Target sequence, a cytidyltransferase-like domain-containing protein from the Patescibacteria group: MKKTGMVFGVFDCLHEGHKYFLAEAAKQCDELFVVVATDEVVEELKGHYPERTYENRVGALKVFNARFQVLPGDEIVGSWEVFEKVRPDIVFLGYDQEAIAEELRQRKMPFLFLDAHHPERYKSSLMHLE

Starting design, an 83-residue minibinder: MSKVISREEILEVARELAEVGDLDQADNFLIAAAAVVEVDTPEGRERMRRILERFLEIVSRSGDGEPNRRLAERIESLIRRLD

Modelled complex:
């Protein structure tokens, strides 16, 4: 039986932390759905249309791993419509996404925190934010 | 003044998070907060308080410049409204 995972992010410019996180998530499931914030959400947050569009961000993700199943995030953030569409077996969260974990607990959705981009340093100093 | 934090107020926090951090933190806040925005129950207010307290901690640790202090003050003000 295929295990379906899900991750969330803007993925505006794939840096080594993103790549490490995505690679670790991909190792722990058979299909990884990567939910990417829409240009409309980015515009709302930045006050201007993004230079790296949704299509650009998806393209970079697929160059990194062509097997990713990339989806746009919900038009209404917090509606959780993507959750009903995918119905993942597990959600993978970065340590900077702990606030999302509470909603997953309320929904009885299995989730796992994955290590940060510098695993040796962050594992030994989990409360260290720079 | 209403004890319920509006969606517009949540968006203002998210935009300031985007200014002082990166878009991922702003998106994370918006995702977490939107689930309980405008919920006027003791449980909903407590869930919102925990989210705001988490991000206040993140903002306070990430820097002490003027934008960080301004954002921390906004978050603290919202927390006080939930008391």
């Amino acid at each position: 039986m295929k295990k379906t995972g899900m991750v969330f992010g803007v993925f505006d410019c794939l840096h080594e932390g993103h790549k490490y996180f995505l690679a670790e998530a991909a190792k722990q499931c058979d299909e990884l759905f990567v939910v990417v914030a829409t240009d409309e959400v980015v515009e709302e947050l930045k006050g201007h249309y993004p230079e790296r569009t949704y299509e650009n961000r998806v393209g970079a993700l697929k160059v990194f791993n062509a097997r990713f199943q990339v989806l746009p995030g919900d038009e209404i953030v917090g509606s959780w419509e993507v959750f009903e569409k995918v119905r993942p077996d597990i959600v993978f969260l970065g340590y900077d996404q702990e606030a999302i974990a509470e909603e997953l607990r309320q929904r009885k959705m299995p989730f796992l925190f994955l290590d940060a981009h510098h695993p040796e340093r962050y594992k030994s100093s989990l409360m260290h934010l720079e | 003044m209403s004890k319920v934090i509006s969606r517009e107020e949540i968006l203002e926090v998210a935009r300031e998070l985007a200014e002082v951090g990166d878009l991922d933190q702003a998106d994370n806040f918006l995702i977490a907060a939107a689930a309980v925005v405008e919920v006027d129950t003791p449980e909903g207010r407590e869930r919102m308080r925990r989210i705001l307290e988490r991000f206040l901690e993140i903002v306070s640790r990430s820097g002490d410049g003027e934008p960080n202090r301004r954002l921390a003050e906004r978050i603290e003000s919202l927390i006080r409204r939930l008391d």

The site on the target combines strand and loop residues, including Phe8, Gly9, Val10, Val77 and Trp80, with helical stretches around Leu45 and from Glu98 to Gln106. The binder meets it with three helices, the second lying across the site and the first and third at its edges. All structures and binding effects here are computed, and none is measured experimentally. The starting design is the first running best.

## Variant 1

What happens when the binder carries phenylalanine in place of Asp27 and arginine in place of Ser62?

Prediction: The variant ranks better and becomes the running best, with both substitutions carried forward. On the second helix, Asp27 rests against the target's Val10, whereas Phe27 also reaches Gly9, Ala37 and Val41. Position 62, on the third helix, makes no lasting contact before or after. Replacing a charge beside a nonpolar patch is the likely benefit, though the two effects are not separated.

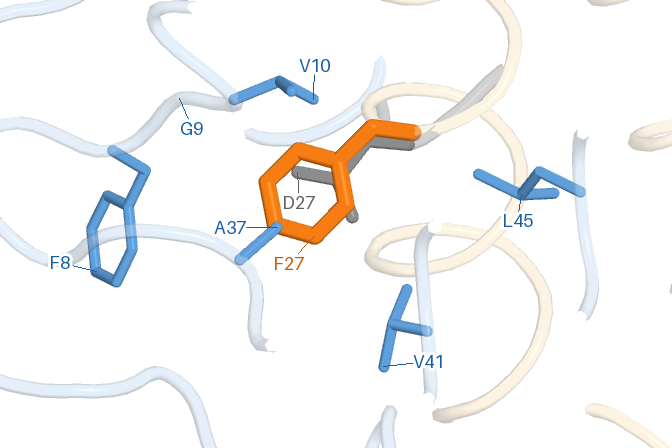
Phenylalanine in place of Asp27 near target Gly9, Val10, Ala37 and Val41, with the old side chain gray, the new one orange and target residues blue. Throughout, dashed lines are the polar contacts of just the one model drawn; some don't hold up in repeat predictions, and the text doesn't count them.

## Variant 2

How does the binder fare with alanine in place of Asn28 and valine in place of Leu30?

Prediction: It ranks far lower, and no reliable bound arrangement emerges. In the running best, Asn28 hydrogen-bonds to the target's Gln97 and the backbone of Asp96, while Leu30 lies against Val77. Alanine cannot make those side-chain bonds and valine has less reach, so either change to the second helix could be responsible.

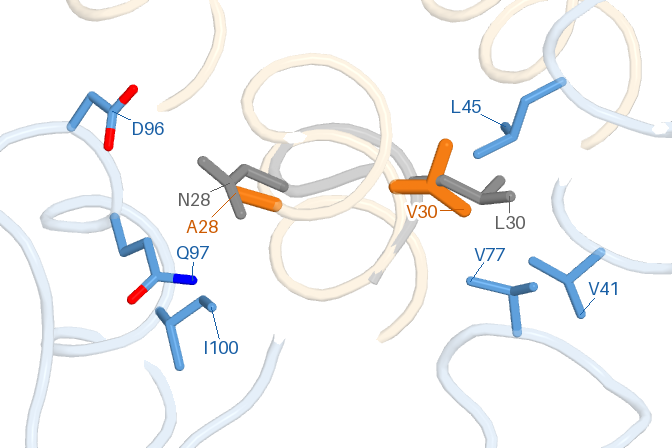
Alanine in place of Asn28 and valine in place of Leu30, with target Val77, Asp96 and Gln97.

## Variant 3

What is the effect of phenylalanine in place of Ala35?

Prediction: This substitution is predicted to impair binding greatly, leaving the binder's placement uncertain. Ala35, late in the second helix, sits against the target's Glu103. A spot that a methyl group already reaches probably has no room for a ring.

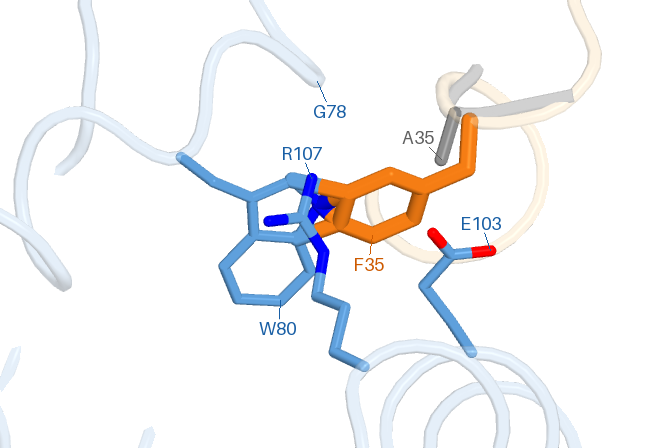
Phenylalanine in place of Ala35, with target Trp80, Glu103 and Arg107.

## Variant 4

What follows from isoleucine in place of Leu23 and threonine in place of Arg50?

Prediction: The ranking is essentially unchanged, and the running best stays. At the start of the second helix, Ile23 touches the same target residues as leucine: Val10, Leu45 and Lys46. On the third helix, Thr50 gives up arginine's salt bridge to the target's Glu102. That bridge seems dispensable, unless the two changes offset each other.

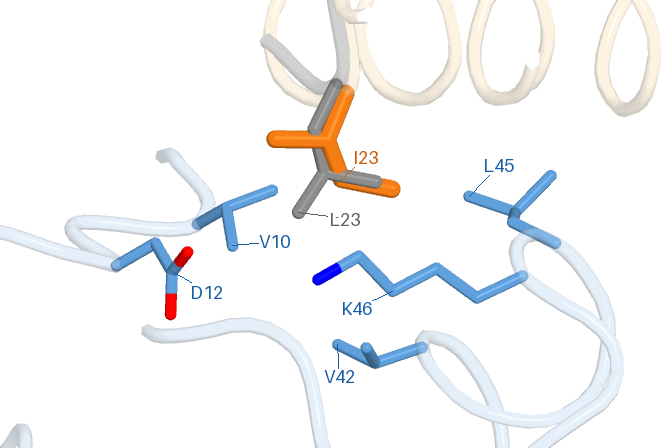
Isoleucine in place of Leu23, with target Val10, Leu45 and Lys46.

## Variant 5

How does the design respond to leucine in place of Arg7 and valine in place of Phe55?

Prediction: It ranks much worse, with no dependable model of the complex. Arg7, on the first helix, has no steady partner on the target in the running best. Phe55, on the third, leans on the target's Ala99. Shrinking it may remove that contact or loosen the binder's own core, but a role for position 7 cannot be excluded.

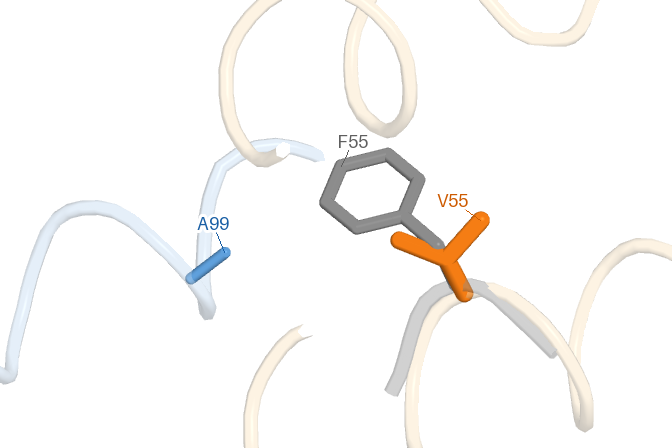
Valine in place of Phe55 near target Ala99, with the variant laid onto the earlier design's pose.

## Variant 6

What does valine in place of Ala26 do?

Prediction: The variant is predicted to bind far more weakly, and its docking is unresolved. Ala26, on the second helix, fits against the target's Leu45. Valine is also nonpolar, but its branched side chain may crowd this contact, and it is less suited to a helix.

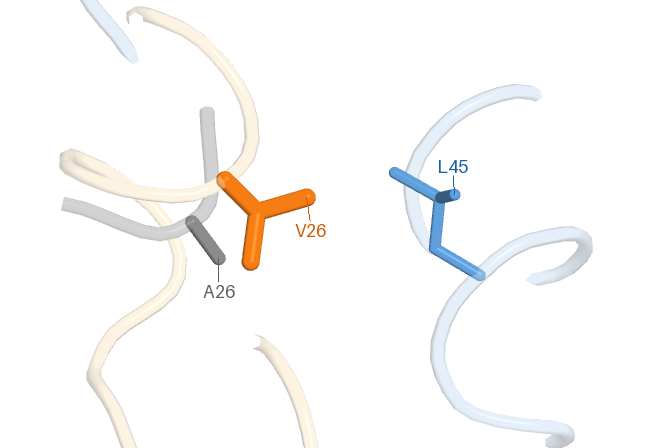
Valine in place of Ala26, with target Leu45.

## Variant 7

What results from aspartate in place of Leu30?

Prediction: The design ranks far worse. Leu30 lies on the target's Val77, but the variant adopts a different pose, in which Asp30 touches Gln97 and Ala99 and hydrogen-bonds to the backbone of Glu98, Ala99 and Ile100. A carboxylate is costly to bury against valine, which may explain the move. The new bonds evidently do not compensate.

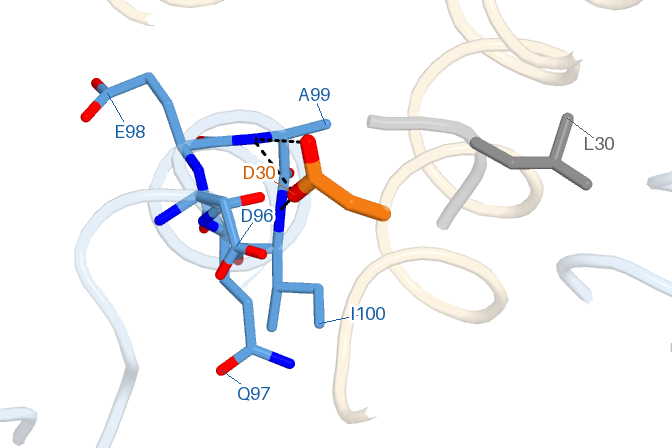
Aspartate in place of Leu30 near target Gln97, Glu98, Ala99 and Ile100, with the old binder laid onto the variant's pose.

## Variant 8

Where does the binder rank with tyrosine in place of Leu23 and threonine in place of Asn28?

Prediction: It ranks much lower, and the model cannot place it with confidence. Tyrosine may be too bulky for leucine's niche among the target's Val10, Leu45 and Lys46. Threonine is polar but lacks the amide that Asn28 presents to the target's Asp96 and Gln97. Either could account for the drop.

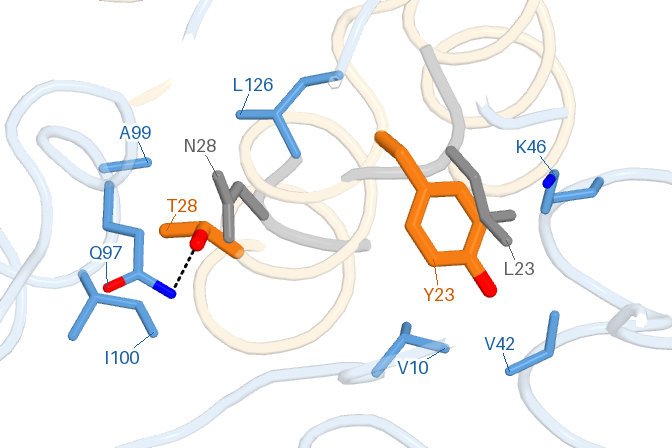
Tyrosine in place of Leu23 and threonine in place of Asn28, with target Val10, Lys46 and Gln97.

## Variant 9

What changes with histidine in place of Arg15 and tyrosine in place of Arg50?

Prediction: The pair is predicted to impair binding. From the first helix, Arg15 hydrogen-bonds to the backbone of the target's Glu44 and rests on Leu45, while the shorter histidine only grazes them. Tyr50 touches the target's Glu102 but cannot form a salt bridge. Since variant 4 loses that bridge without evident cost, position 15 is the likelier cause.

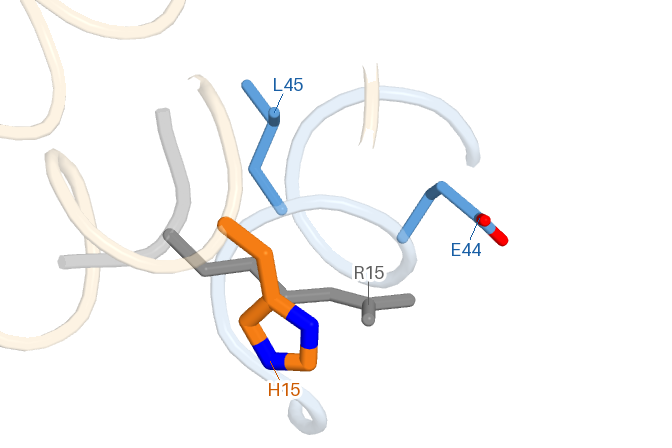
Histidine in place of Arg15, with target Glu44 and Leu45.

## Variant 10

How does valine in place of Phe27 compare?

Prediction: It ranks about level with the running best, which keeps Phe27. Valine still meets the target's Val10 but not Gly9, Ala37 or Val41. Elsewhere, the backbone of binder Ile31 gains a hydrogen bond to target Trp80, while binder Asp24 and Ala26 lose hold of target His18 and Leu45, respectively. Nonpolar character at position 27 may matter more than the ring's reach.

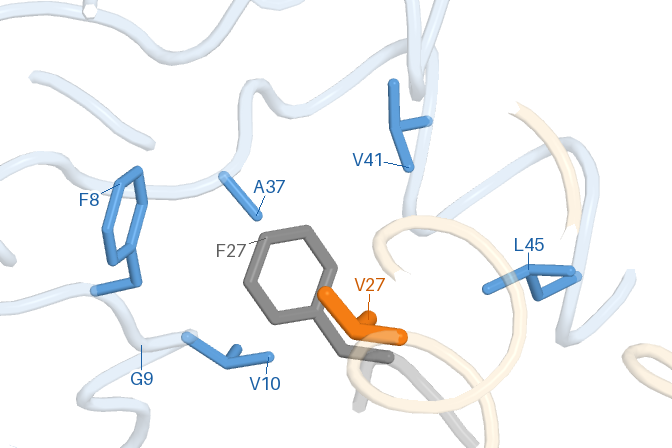
Valine in place of Phe27, with target Gly9, Val10, Ala37 and Val41.

## Variant 11

What happens with aspartate in place of Phe27 and leucine in place of Asn28?

Prediction: Binding is predicted to be much weaker, and no trustworthy pose is found. Aspartate returns a charge to the target's nonpolar patch around Val10, and leucine cannot reproduce asparagine's hydrogen bonds to the target's Asp96 and Gln97. The starting design docks with Asp27, which casts suspicion on Leu28 without isolating it.

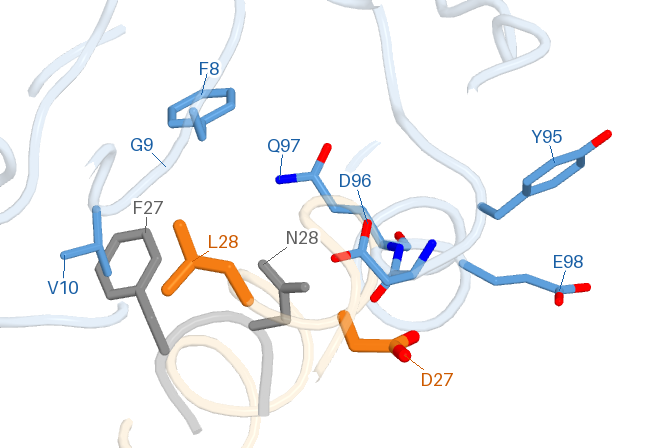
Aspartate in place of Phe27 and leucine in place of Asn28 near target Val10, Asp96 and Gln97, with the variant laid onto the earlier design's pose.

## Variant 12

What comes of phenylalanine in place of Asp24?

Prediction: The variant ranks far lower. Asp24, early in the second helix, hydrogen-bonds to the target's His18, whereas the ring lies against Gly9, Asp96 and Gln97. Binder Leu23 picks up target Val42, but binder Arg15, Ala26 and Phe27 lose their respective contacts with target Glu44, Leu45 and Val41. The His18 bond also disappears in variant 10 at no apparent cost, so bulk that shifts the binder is the more plausible problem.

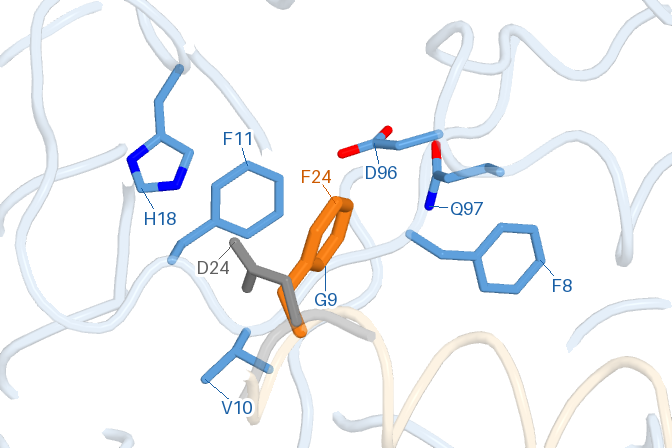
Phenylalanine in place of Asp24, with target Gly9, His18, Asp96 and Gln97.

## Variant 13

What is the effect of asparagine in place of Ala34 and glutamate in place of Val39?

Prediction: Together they are predicted to improve binding, and both enter the running best. Ala34, on the second helix, only brushes the target's Val77 and Gly78, while Asn34 hydrogen-bonds to the Val77 backbone. Position 39, in a loop, has no steady target contact either way. Binder Arg54 also gains contact with target Ala99, and binder Asp24 loses its bond to target His18. An amide suits exposed loop backbone, so Asn34 plausibly helps, though Glu39 may contribute.

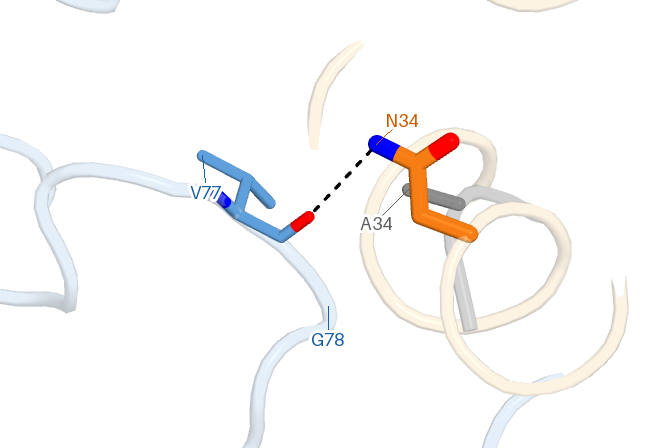
Asparagine in place of Ala34, with target Val77 and Gly78.

## Variant 14

How does the binder fare with phenylalanine in place of Leu30?

Prediction: It ranks worse. The ring keeps leucine's contacts with the target's Leu45 and Val77 and adds Glu44. However, binder Arg15 loses its salt bridge to target Glu44, binder Ala18 leaves target Leu45, and binder Gln25 loses its bond to the backbone of target Asp96. The larger side chain seems to push its neighbors out of position.

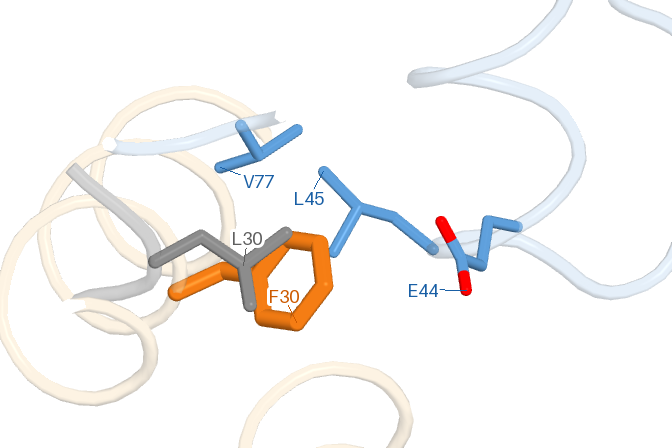
Phenylalanine in place of Leu30, with target Glu44, Leu45 and Val77.

## Variant 15

What does methionine in place of Ile31 do?

Prediction: This variant is predicted to bind more tightly and takes over as the running best. Midway along the second helix, Met31 retains isoleucine's contacts with the target's Val77, Trp80 and Ile100, reaches Phe8, and hydrogen-bonds through its backbone to Trp80. Binder Phe27 trades target Val41 for Phe8, and binder Arg15 loses its salt bridge to target Glu44. A longer, flexible side chain probably fills this hydrophobic pocket better.

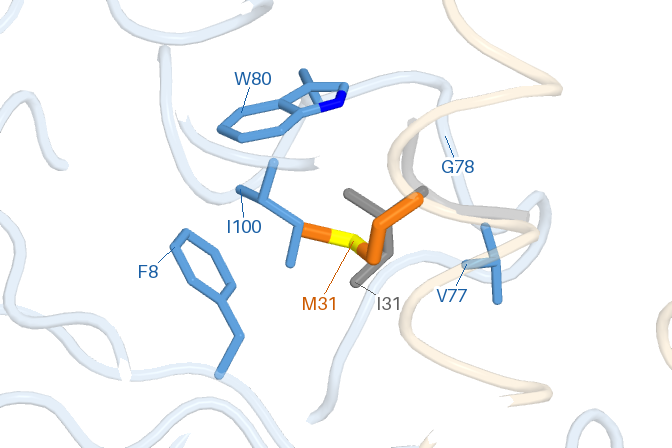
Methionine in place of Ile31, with target Phe8, Val77, Trp80 and Ile100.

## Variant 16

What follows from glutamate in place of Asp24 and isoleucine in place of Met31?

Prediction: The variant ranks lower, so the running best stands. Asp24 scarcely reaches the target's Val10 and His18, while Glu24 lies against Gly9 and Val10 and hydrogen-bonds to His18 and the backbone of Val10 and Phe11. Ile31 touches the target's Phe8, Val77 and Ile100 but loses Trp80, and binder Phe27 shifts from target Phe8 back to Val41. Undoing the previous substitution could explain the decline, and glutamate's own effect remains unknown.

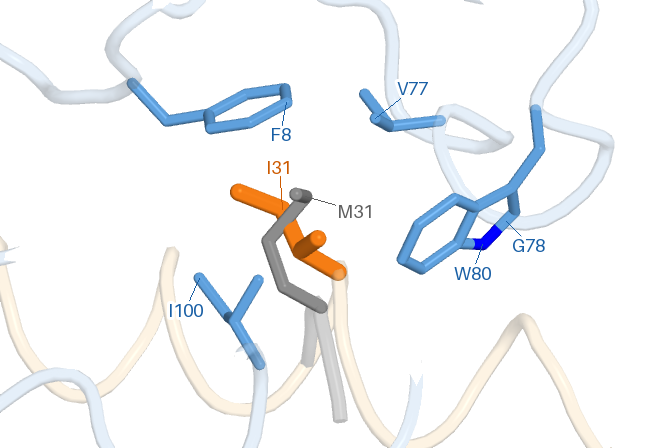
Isoleucine in place of Met31, with target Phe8, Val77, Trp80 and Ile100.

## The final design and its target

The overall best is variant 15, which carries Phe27, Met31, Asn34, Glu39 and Arg62. It ranks far higher than the starting design and has a confidently modelled interface.

Final sequence: MSKVISREEILEVARELAEVGDLDQAFNFLMAANAVVEEDTPEGRERMRRILERFLEIVSRRGDGEPNRRLAERIESLIRRLD

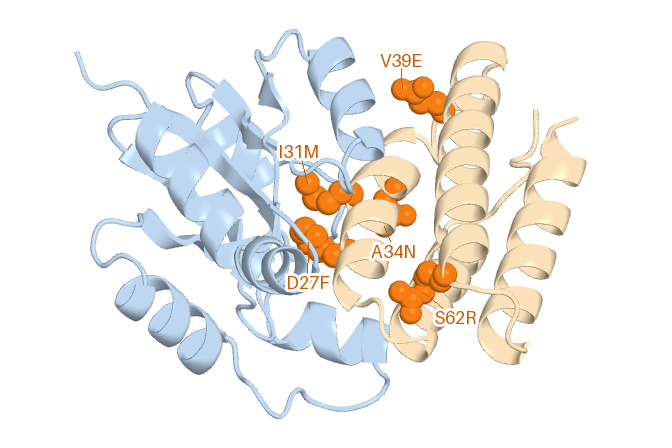
The whole final complex, with the target pale blue, the binder pale orange and side chains that differ from the start as orange spheres.

The predictions favor a second helix with closely fitted nonpolar side chains: methionine at 31 for the target's Phe8, Val77, Trp80 and Ile100, leucine at 30 for Leu45 and Val77, and phenylalanine or valine at 27 beside Val10. Leucine or isoleucine appears to serve at 23, and alanine is preferred at 26 and 35.

Among the polar contacts, they favor Asn28 facing the target's Asp96 and Gln97, and Asn34 facing the Val77 backbone. Binder Arg15 and Phe55 also seem worth keeping, while the salt bridge from binder Arg50 looks optional. Each of these inferences rests on paired substitutions.

The predictions disfavor a negative charge at binder position 30, a branched side chain at 26, and phenylalanine at 24, 30 or 35. Against this target, new contacts at one position can accompany a worse design, so the fit of the whole helix is the better guide.